Researcher: The target is a DinB family protein from Flavobacteriaceae: MFTTDLNDSEYNPYYESFVRRINEKVSLVDALIAGKQEVASFFNTIPENKLDFRYEVGKWTPKEVLMHVIDTERIFSYRALRFARKDKVDLLGFDQDNFIPPSNADQRTMDSLVKEYQAVRSATIALFENFDDTMLKEVGMGSGSPMSVRAIGFITLGHEKHHVSLIEDRYL

The starting minibinder is: QREDNAALLLNDDRYDDDDDPQHPIIRDTIRGAFGGNDEAFRRFAEEFDSVEEVKRAVRRKVRL

This is the structural model for those sequences.
């Protein structure tokens, strides 16, 4: 499965820019596997003096960004599981801005956050490796909008790429 | 003035920039929040005095 296989009807337009970040020549599962190390290595390179940095008042630190990336992958993988099993009930969305303050991400070490990222990605890989083409094409409802199982996978990848670019451009 | 704010956000590419890069560009956020219903967005935008207030309000509507 490649991003070029997606229809616009398989995801909310909100995610369009994330999907467009994905190399159209790399398969979904190969990209998930590659990201496990690539994203972890990126966050491990952030200098210690940047870990508490906010580029403007009210913006996240790099630890809070990684926490948000982890949370989003967990929630989206849960949706992918249910939709692949043809469970079509509308799954509630979450408020990303209200999720971070109670997370206490700023009190975590980067090492512990990167370990959690890799554990979550390993579960995502195991889940998606065992989906057939029929399961990958299943469309459910997440946060009031259609989401296919394969769209969830590509959005997860594009979303983390977006946040890596954010850190590169505004923090470093 | 308020109608102008909605038109600016929908049609003027100067607002595609990453003024809040924690979120997608504002046009994609609006499309997502209002399902492409421009009239619903125009009515929503009328309750705010500035482009910046409209952006913040639209972003607050979004749930992942």
């Amino acid at each position: 499965m490649f991003t070029t296989d997606l229809n616009d009807s398989e995801y909310n337009p909100y995610y369009e820019s994330f999907v467009r970040r994905i190399n159209e020549k790399v398969s979904l599962v190969d990209a998930l596997i590659a990201g496990k190390q690539e994203v972890a290595s990126f966050f491990n390179t952030i200098p210690e003096n940047k870990l508490d940095f906010r580029y403007e008042v009210g913006k996240w630190t790099p630890k809070e960004v990684l926490m948000h990336v982890i949370d989003t992958e967990r929630i989206f993988s849960y949706r992918a599981l249910r939709f692949a099993r043809k469970d079509k009930v509308d799954l509630l969305g979450f408020d990303q801005d209200n999720f971070i303050p109670p997370s206490n991400a700023d009190q975590r070490t980067m090492d512990s956050l990167v370990k959690e990222y890799q554990a979550v990605r390993s579960a995502t890989i195991a889940l998606f490796e065992n989906f057939d083409d029929t399961m990958l094409k299943e469309v459910g409802m997440g946060s009031g909008s259609p989401m296919s199982v394969r769209a969830i996978g590509f959005i997860t990848l594009g979303h983390e790429k977006h946040h890596v670019s954010l850190i590169e451009d505004r923090y470093l | 003035q308020r109608e102008d704010n909605a038109a600016l956000l929908l049609n003027d590419d100067r607002y595609d920039d990453d003024d809040d890069p924690q979120h997608p560009i504002i046009r994609d956020t609006i499309r997502g929040a209002f399902g492409g219903n421009d009239e619903a967005f125009r009515r929503f935008a009328e309750e705010f005095d500035s482009v910046e207030e409209v952006k913040r309000a639209v972003r607050r509507k979004v749930r992942l």

Modeller: All structures and outcomes here are computed, and none is confirmed by experiment.

Researcher: Does the binder with D28F and R63N retain less predicted affinity than the starting design?

Modeller: Yes, it retains less, so the start remains the parent sequence, the best design so far. D28 in binder helix 2 forms a salt bridge with target R20, and loop residue R63 forms one with target D95. Both charges disappear, which may explain the loss, though the variant cannot be placed reliably.

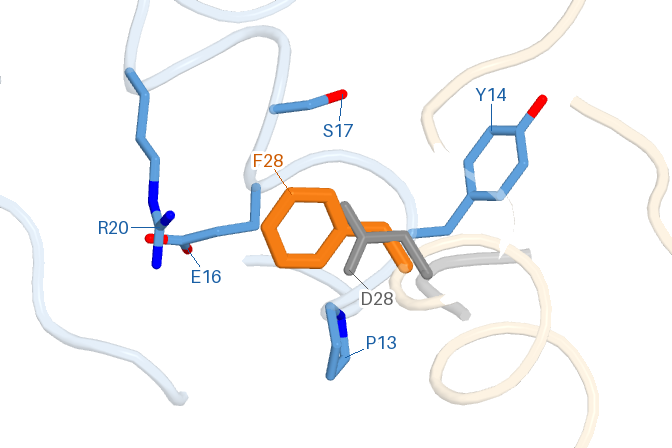
D28F near target Y14 and R20, with the old side chain gray, the new one orange and target residues blue. Each close-up shows one of several predicted models, with close polar atoms joined by dashes; the discussion ignores those that don't recur across predictions.

Researcher: Would you keep the T29V and R60K variant or drop it?

Modeller: Keep it; predicted binding improves, making this the parent sequence. In helix 2, valine rests against target Y14 as threonine does, and trading a hydroxyl for a methyl may suit that ring. Position 60, in helix 4, has no lasting target contact either way, but its contribution cannot be separated.

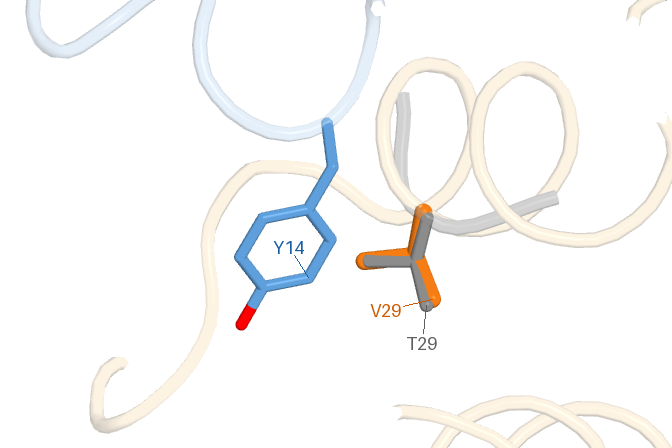
T29V beside target Y14.

Researcher: Characterise the outcome of D20W with P21L.

Modeller: Severely impaired binding is predicted. In the parent sequence's loop, D20 pairs with target K59, while P21 nestles against target Y55, L166 and R170. The variant has no dependable pose, perhaps because it loses both a charge pair and proline's rigidity.

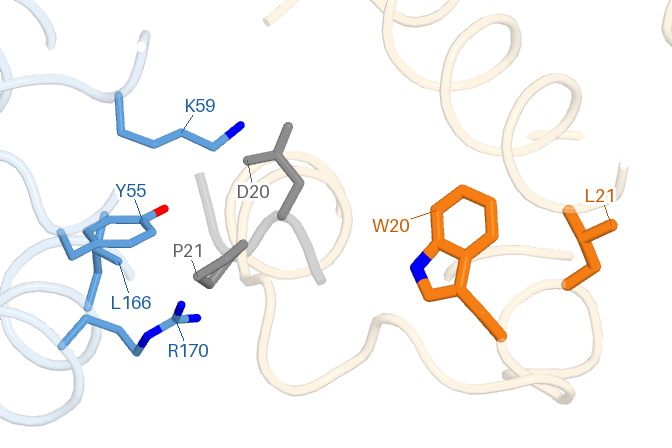
D20W and P21L laid onto the parent sequence's pose, with target Y55, K59, L166 and R170.

Researcher: How's binding affected by I25P and V62F?

Modeller: Positively, in the prediction, and both loop mutations carry forward. P25 meets target S17, where isoleucine has no stable contact. F62 extends valine's packing on target Y14 to N12 and Y15, although binder H23 loses a hydrogen bond to Y14. A stiffer loop, broader aromatic packing or both could be responsible.

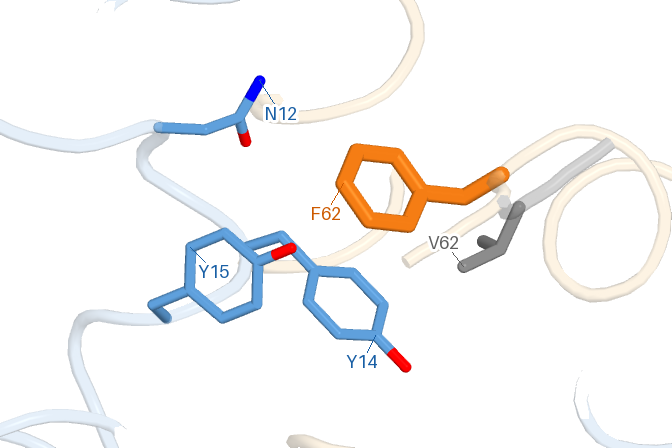
V62F with target N12, Y14 and Y15.

Researcher: Does the D28M and R63Y variant show enhanced affinity over the parent sequence?

Modeller: No, predicted affinity is diminished. Y63 still lies along target G93, F94 and D95 but cannot form arginine's salt bridge. M28 only grazes the target, losing the bridge to R20, and binder P25 leaves target S17. Neutral side chains may be poor substitutes for those charges.

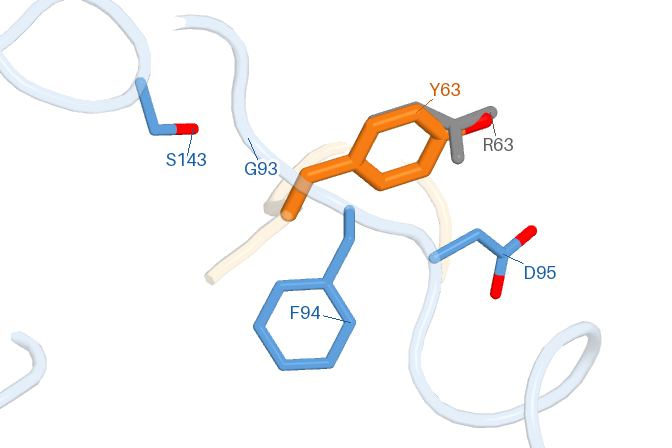
R63Y with target G93, F94, D95 and S143.

Researcher: Can you tell me whether Q22S with R63H improves or worsens binding?

Modeller: It worsens predicted binding greatly, leaving no trustworthy placement. The binder's loop residue Q22 lies against target W60 and hydrogen-bonds to its backbone. Serine may be too short for that, and a mostly neutral histidine is unlikely to replace arginine opposite target D95.

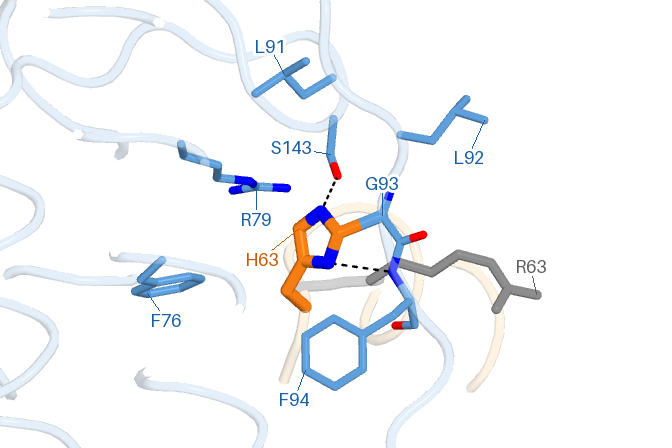
R63H near target R79, G93, F94 and S143.

Researcher: Does the F62Y and L64F variant retain less affinity than the parent sequence?

Modeller: No, it is predicted to retain about the same, and neither mutation is adopted. Y62 gains hydrogen bonds to target S145 and the S143 backbone but loses packing on Y15. At the binder's C-terminus, F64 keeps leucine's contacts with target Y14, Y15, F94 and Q96, adding F18, T72, F76 and H159. The pocket seems to have room for a ring, yet the extra contacts bring no net gain.

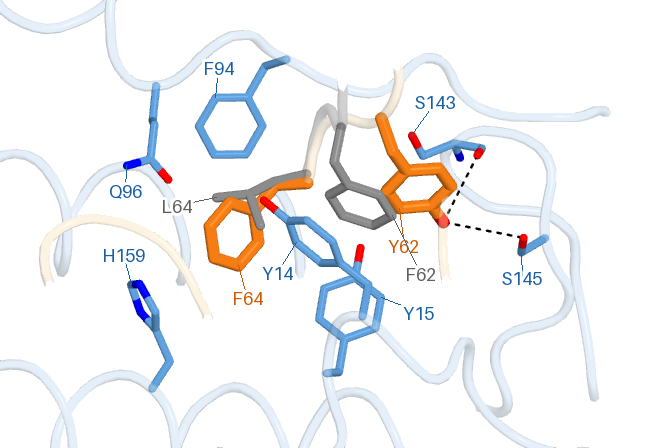
F62Y and L64F among target Y14, Y15, F94, S143, S145 and H159.

Researcher: Would you keep D20E with L64V or drop it?

Modeller: Drop it; modelled binding suffers. E20 preserves the salt bridge to target K59 and V64 stays in the aromatic pocket, but binder F62 loses target Y15. Valine may fill the space less well, though such similar contacts leave the cause unclear.

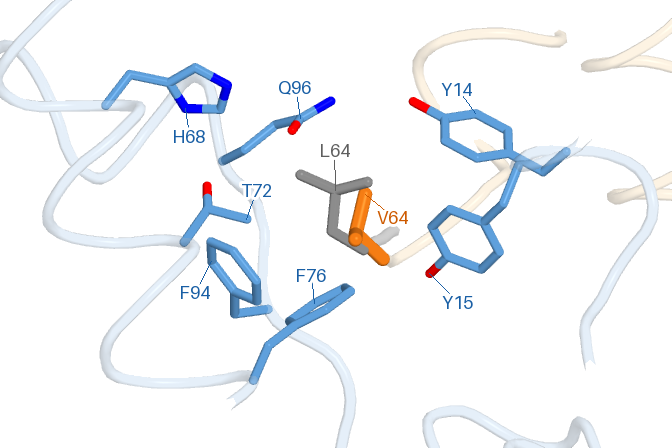
L64V among target Y14, Y15, F76 and F94.

Researcher: Characterise the outcome of P21V with D28S.

Modeller: Strongly impaired binding is expected. V21 still touches target Y55 and L166, but its backbone hydrogen bonding moves from target H162 to Y55 and H163. S28 gives up the bridge to target R20, and binder P25 loses target S17. The loop may sit less favorably without its proline, although the lost charge could also matter.

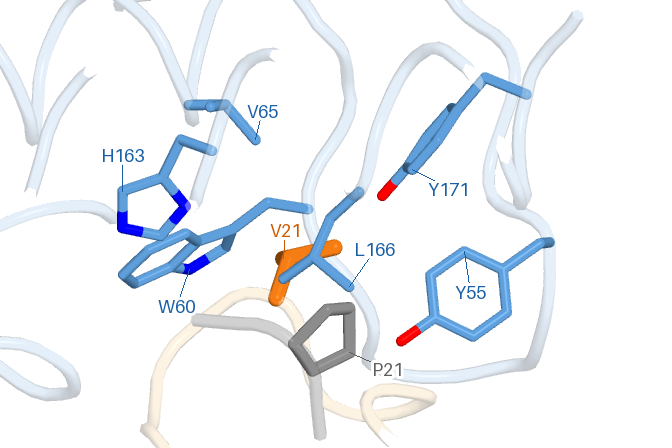
P21V near target Y55, H163, L166 and Y171, with the old binder laid onto the new pose.

Researcher: How's binding affected by Q22V and G32F?

Modeller: Very negatively, by the prediction. V22 still touches target W60, but its side chain cannot hydrogen-bond. F32, in helix 2, adds packing on target Y14 and Y15, yet the binder shifts: P21 loses target H162 and R170, and P24 loses target F18. Bulk in place of glycine may push the loop out of position.

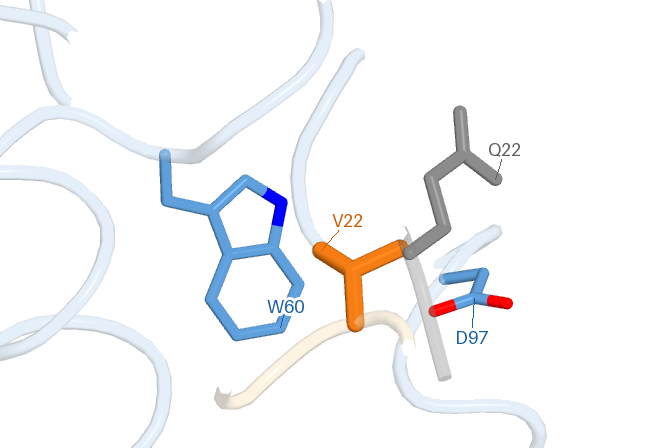
Q22V near target W60 and D97, with the old binder laid onto the new pose.

Researcher: Does the D20N and D28E variant show enhanced affinity?

Modeller: No, computed affinity is sharply diminished. Uncharged N20 merely brushes target K59. E28 keeps its charge but engages target S17 instead of R20, while binder P25 loses its contact with S17. The new hydrogen bonds apparently fail to make up for these losses.

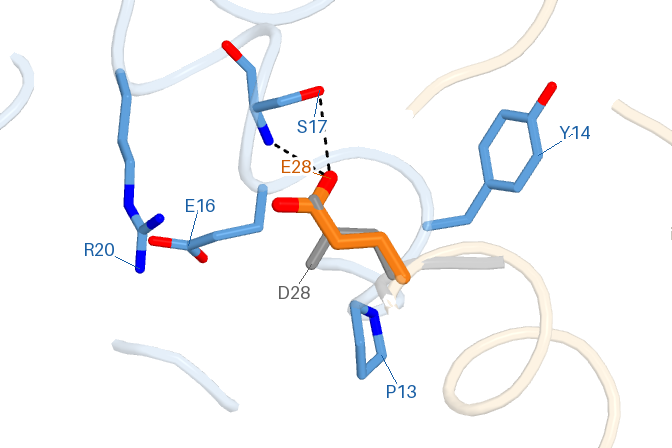
D28E with target Y14, S17 and R20.

Researcher: Can you tell me whether P24F with D28H improves or worsens binding?

Modeller: It is predicted to worsen it substantially, and the pose becomes uncertain. The binder's loop residue P24 fits against target Y14 and F18, where phenylalanine may be too large. Histidine also removes the acid facing target R20, so this trial cannot divide the blame.

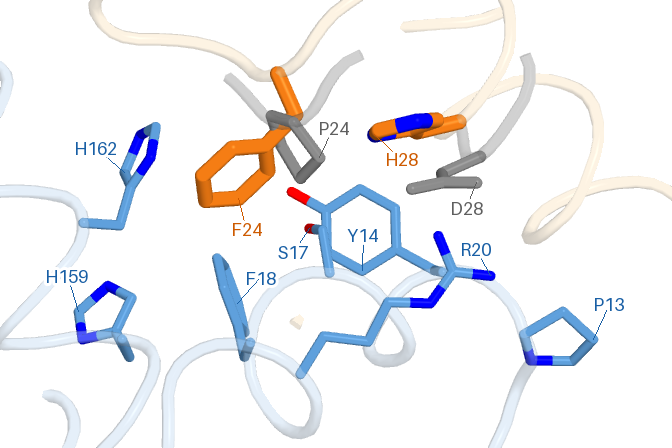
P24F and D28H with target Y14, F18 and R20.

Researcher: Does P25E alone retain less affinity than the parent sequence?

Modeller: Yes, far less in the prediction. Proline leans on target S17, whereas glutamate finds no steady partner. As a single mutation, it shows that position 25 matters, plausibly through both that contact and proline's restraint on the loop backbone.

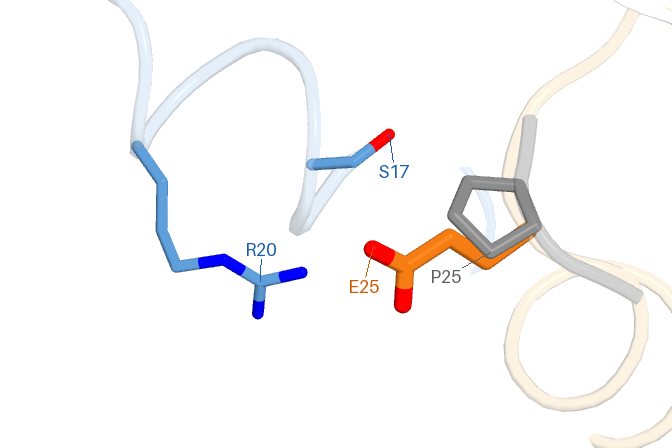
P25E beside target S17 and R20.

Researcher: Would you keep P24Y with L64T or drop it?

Modeller: Drop it; predicted binding suffers badly, and no convincing pose emerges. Tyrosine may crowd target Y14 and F18 where the compact proline fits. Threonine offers the pocket around target Y15 and F94 a smaller, more polar group than leucine. Either could be costly.

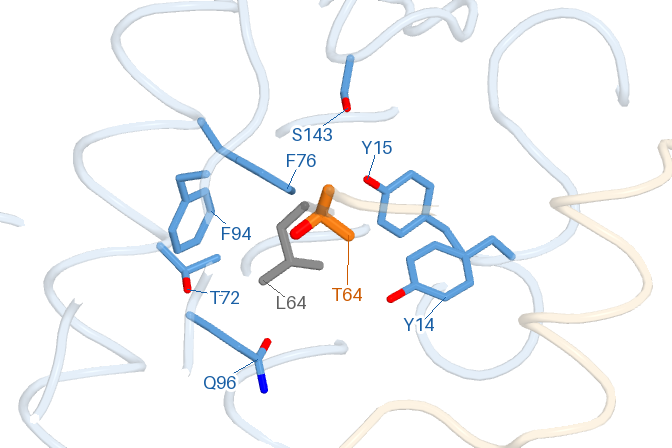
L64T among target Y14, Y15, F76 and F94.

Researcher: Characterise the outcome of V29L with L64K.

Modeller: Modelled binding is heavily impaired. L29 maintains contact with target Y14. K64 occupies the pocket and hydrogen-bonds to target H68, Q96 and H159, while binder R63 loses packing on target D95. Burying a charge among aromatic rings probably costs more than those bonds repay, though L29 may contribute.

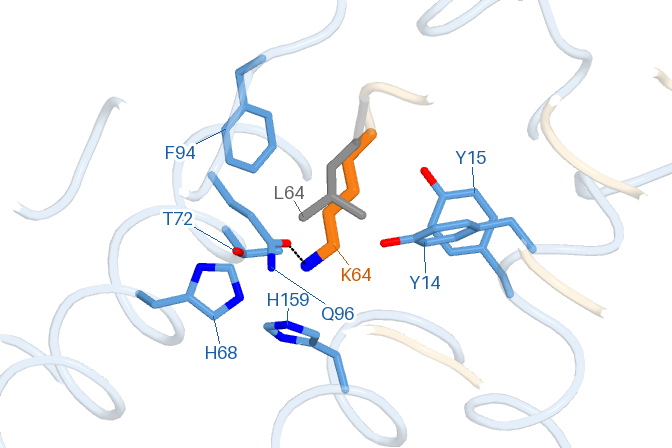
L64K with target H68, F94, Q96 and H159.

Researcher: How's binding affected by V29T and L64M?

Modeller: It isn't, really, in the prediction, so the parent sequence stands. T29 still meets target Y14. M64 sits among target Y14, Y15, F76 and F94 and preserves the backbone hydrogen bonds to R79 and F94. A flexible hydrophobic side chain seems acceptable here, unless the mutations offset each other.

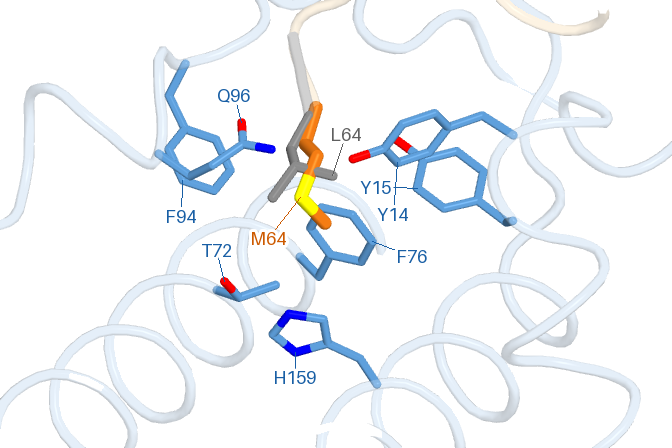
L64M among target Y14, Y15, F76 and F94.

Researcher: Does the G32Y and F62W variant show enhanced affinity?

Modeller: No, expected affinity is much diminished. Y32 adds packing on target N12 and Y14 and hydrogen bonds to S143, while W62 exchanges target N12 and Y15 for Q96. Binder P24, P25 and V29 lose target F18, S17 and Y14, respectively. The larger rings may wedge apart existing contacts.

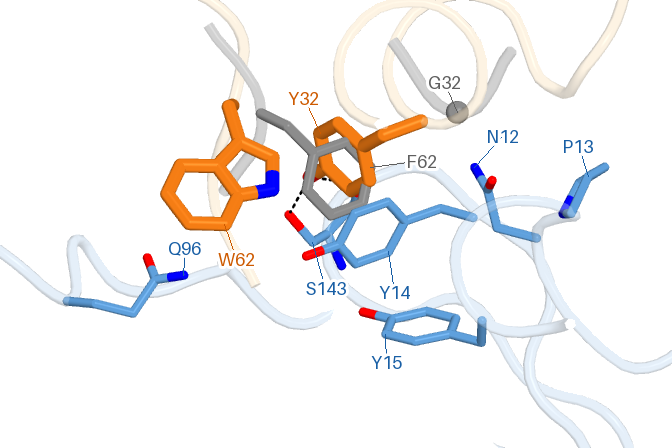
G32Y and F62W with target N12, Y14, Y15, Q96 and S143.

Researcher: Can you tell me whether P24D alone improves or worsens binding?

Modeller: It worsens predicted binding markedly, with no reliable pose to inspect. Proline presents a nonpolar ring to target Y14 and F18. Aspartate brings a charge and a freer backbone, both probably unsuitable there. The earlier aromatic replacements suggest that shape matters too.

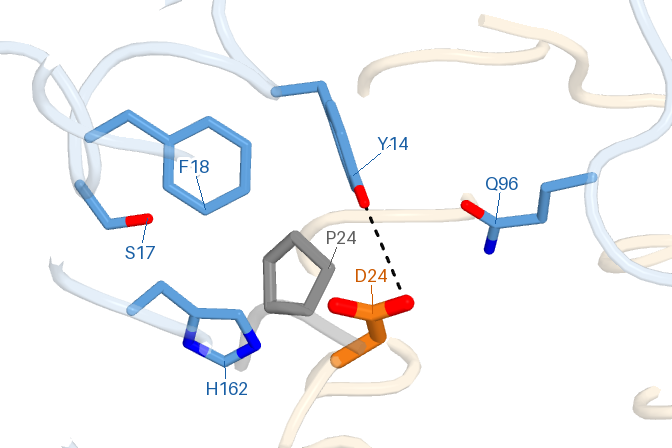
P24D near target Y14, S17 and F18.

Researcher: Does H23Y retain less affinity than the parent sequence?

Modeller: No, it is predicted to hold more, and the mutation is kept. Histidine at this loop position only skims target Y14, Q96 and H162, whereas tyrosine hydrogen-bonds to target D97. Its longer reach may account for the gain, even though binder Q22 loses its bond to the target's W60 backbone.

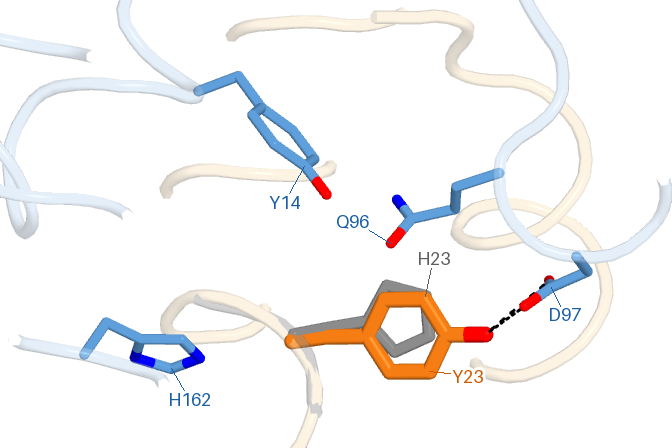
H23Y with target Y14, Q96, D97 and H162.

Researcher: Which design is best overall?

Modeller: The one carrying H23Y, I25P, T29V, R60K and V62F. Its predicted binding is far better than the start's, with moderate confidence in the interface. Its sequence is: QREDNAALLLNDDRYDDDDDPQYPPIRDVIRGAFGGNDEAFRRFAEEFDSVEEVKRAVRKKFRL

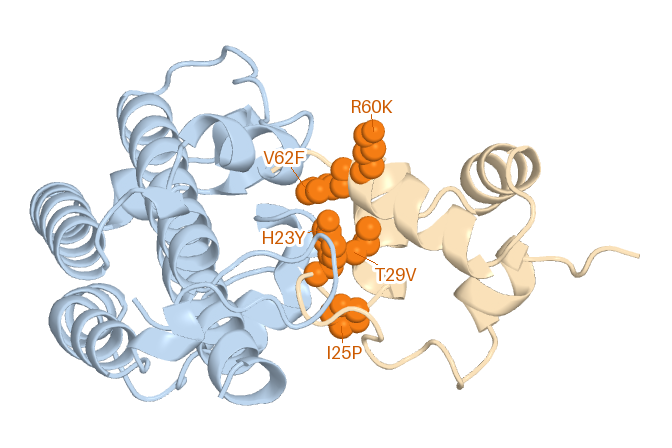
The final complex, with the target pale blue, the binder pale orange and side chains that differ from the start as orange spheres.

Researcher: What does this target want from a binder?

Modeller: The predictions favor a proline-rich loop at binder positions 20 to 25. It needs an acid facing target K59, P21 against target L166 and R170, glutamine beside target W60, and tyrosine reaching target D97. P24 then covers target Y14 and F18, and P25 meets target S17. Evidence is clearest for positions 23, 24 and 25, each changed alone.

They also favor a tail with an aromatic at 62 against target N12, Y14 and Y15, arginine at 63 along target G93 to D95, and a sizeable hydrophobic residue at 64, where phenylalanine or methionine appears able to replace leucine. In helix 2, valine at 29 and glycine at 32 seem to suit the surface around target Y14 and N12.

The predictions argue against replacing those prolines, adding bulk at 32, or making 64 small, polar or charged. Keeping binder D28 and R63 also looks prudent, though neither is changed alone and their salt bridges are not evident in the final model. Extra contacts offer little predicted benefit when they displace existing ones.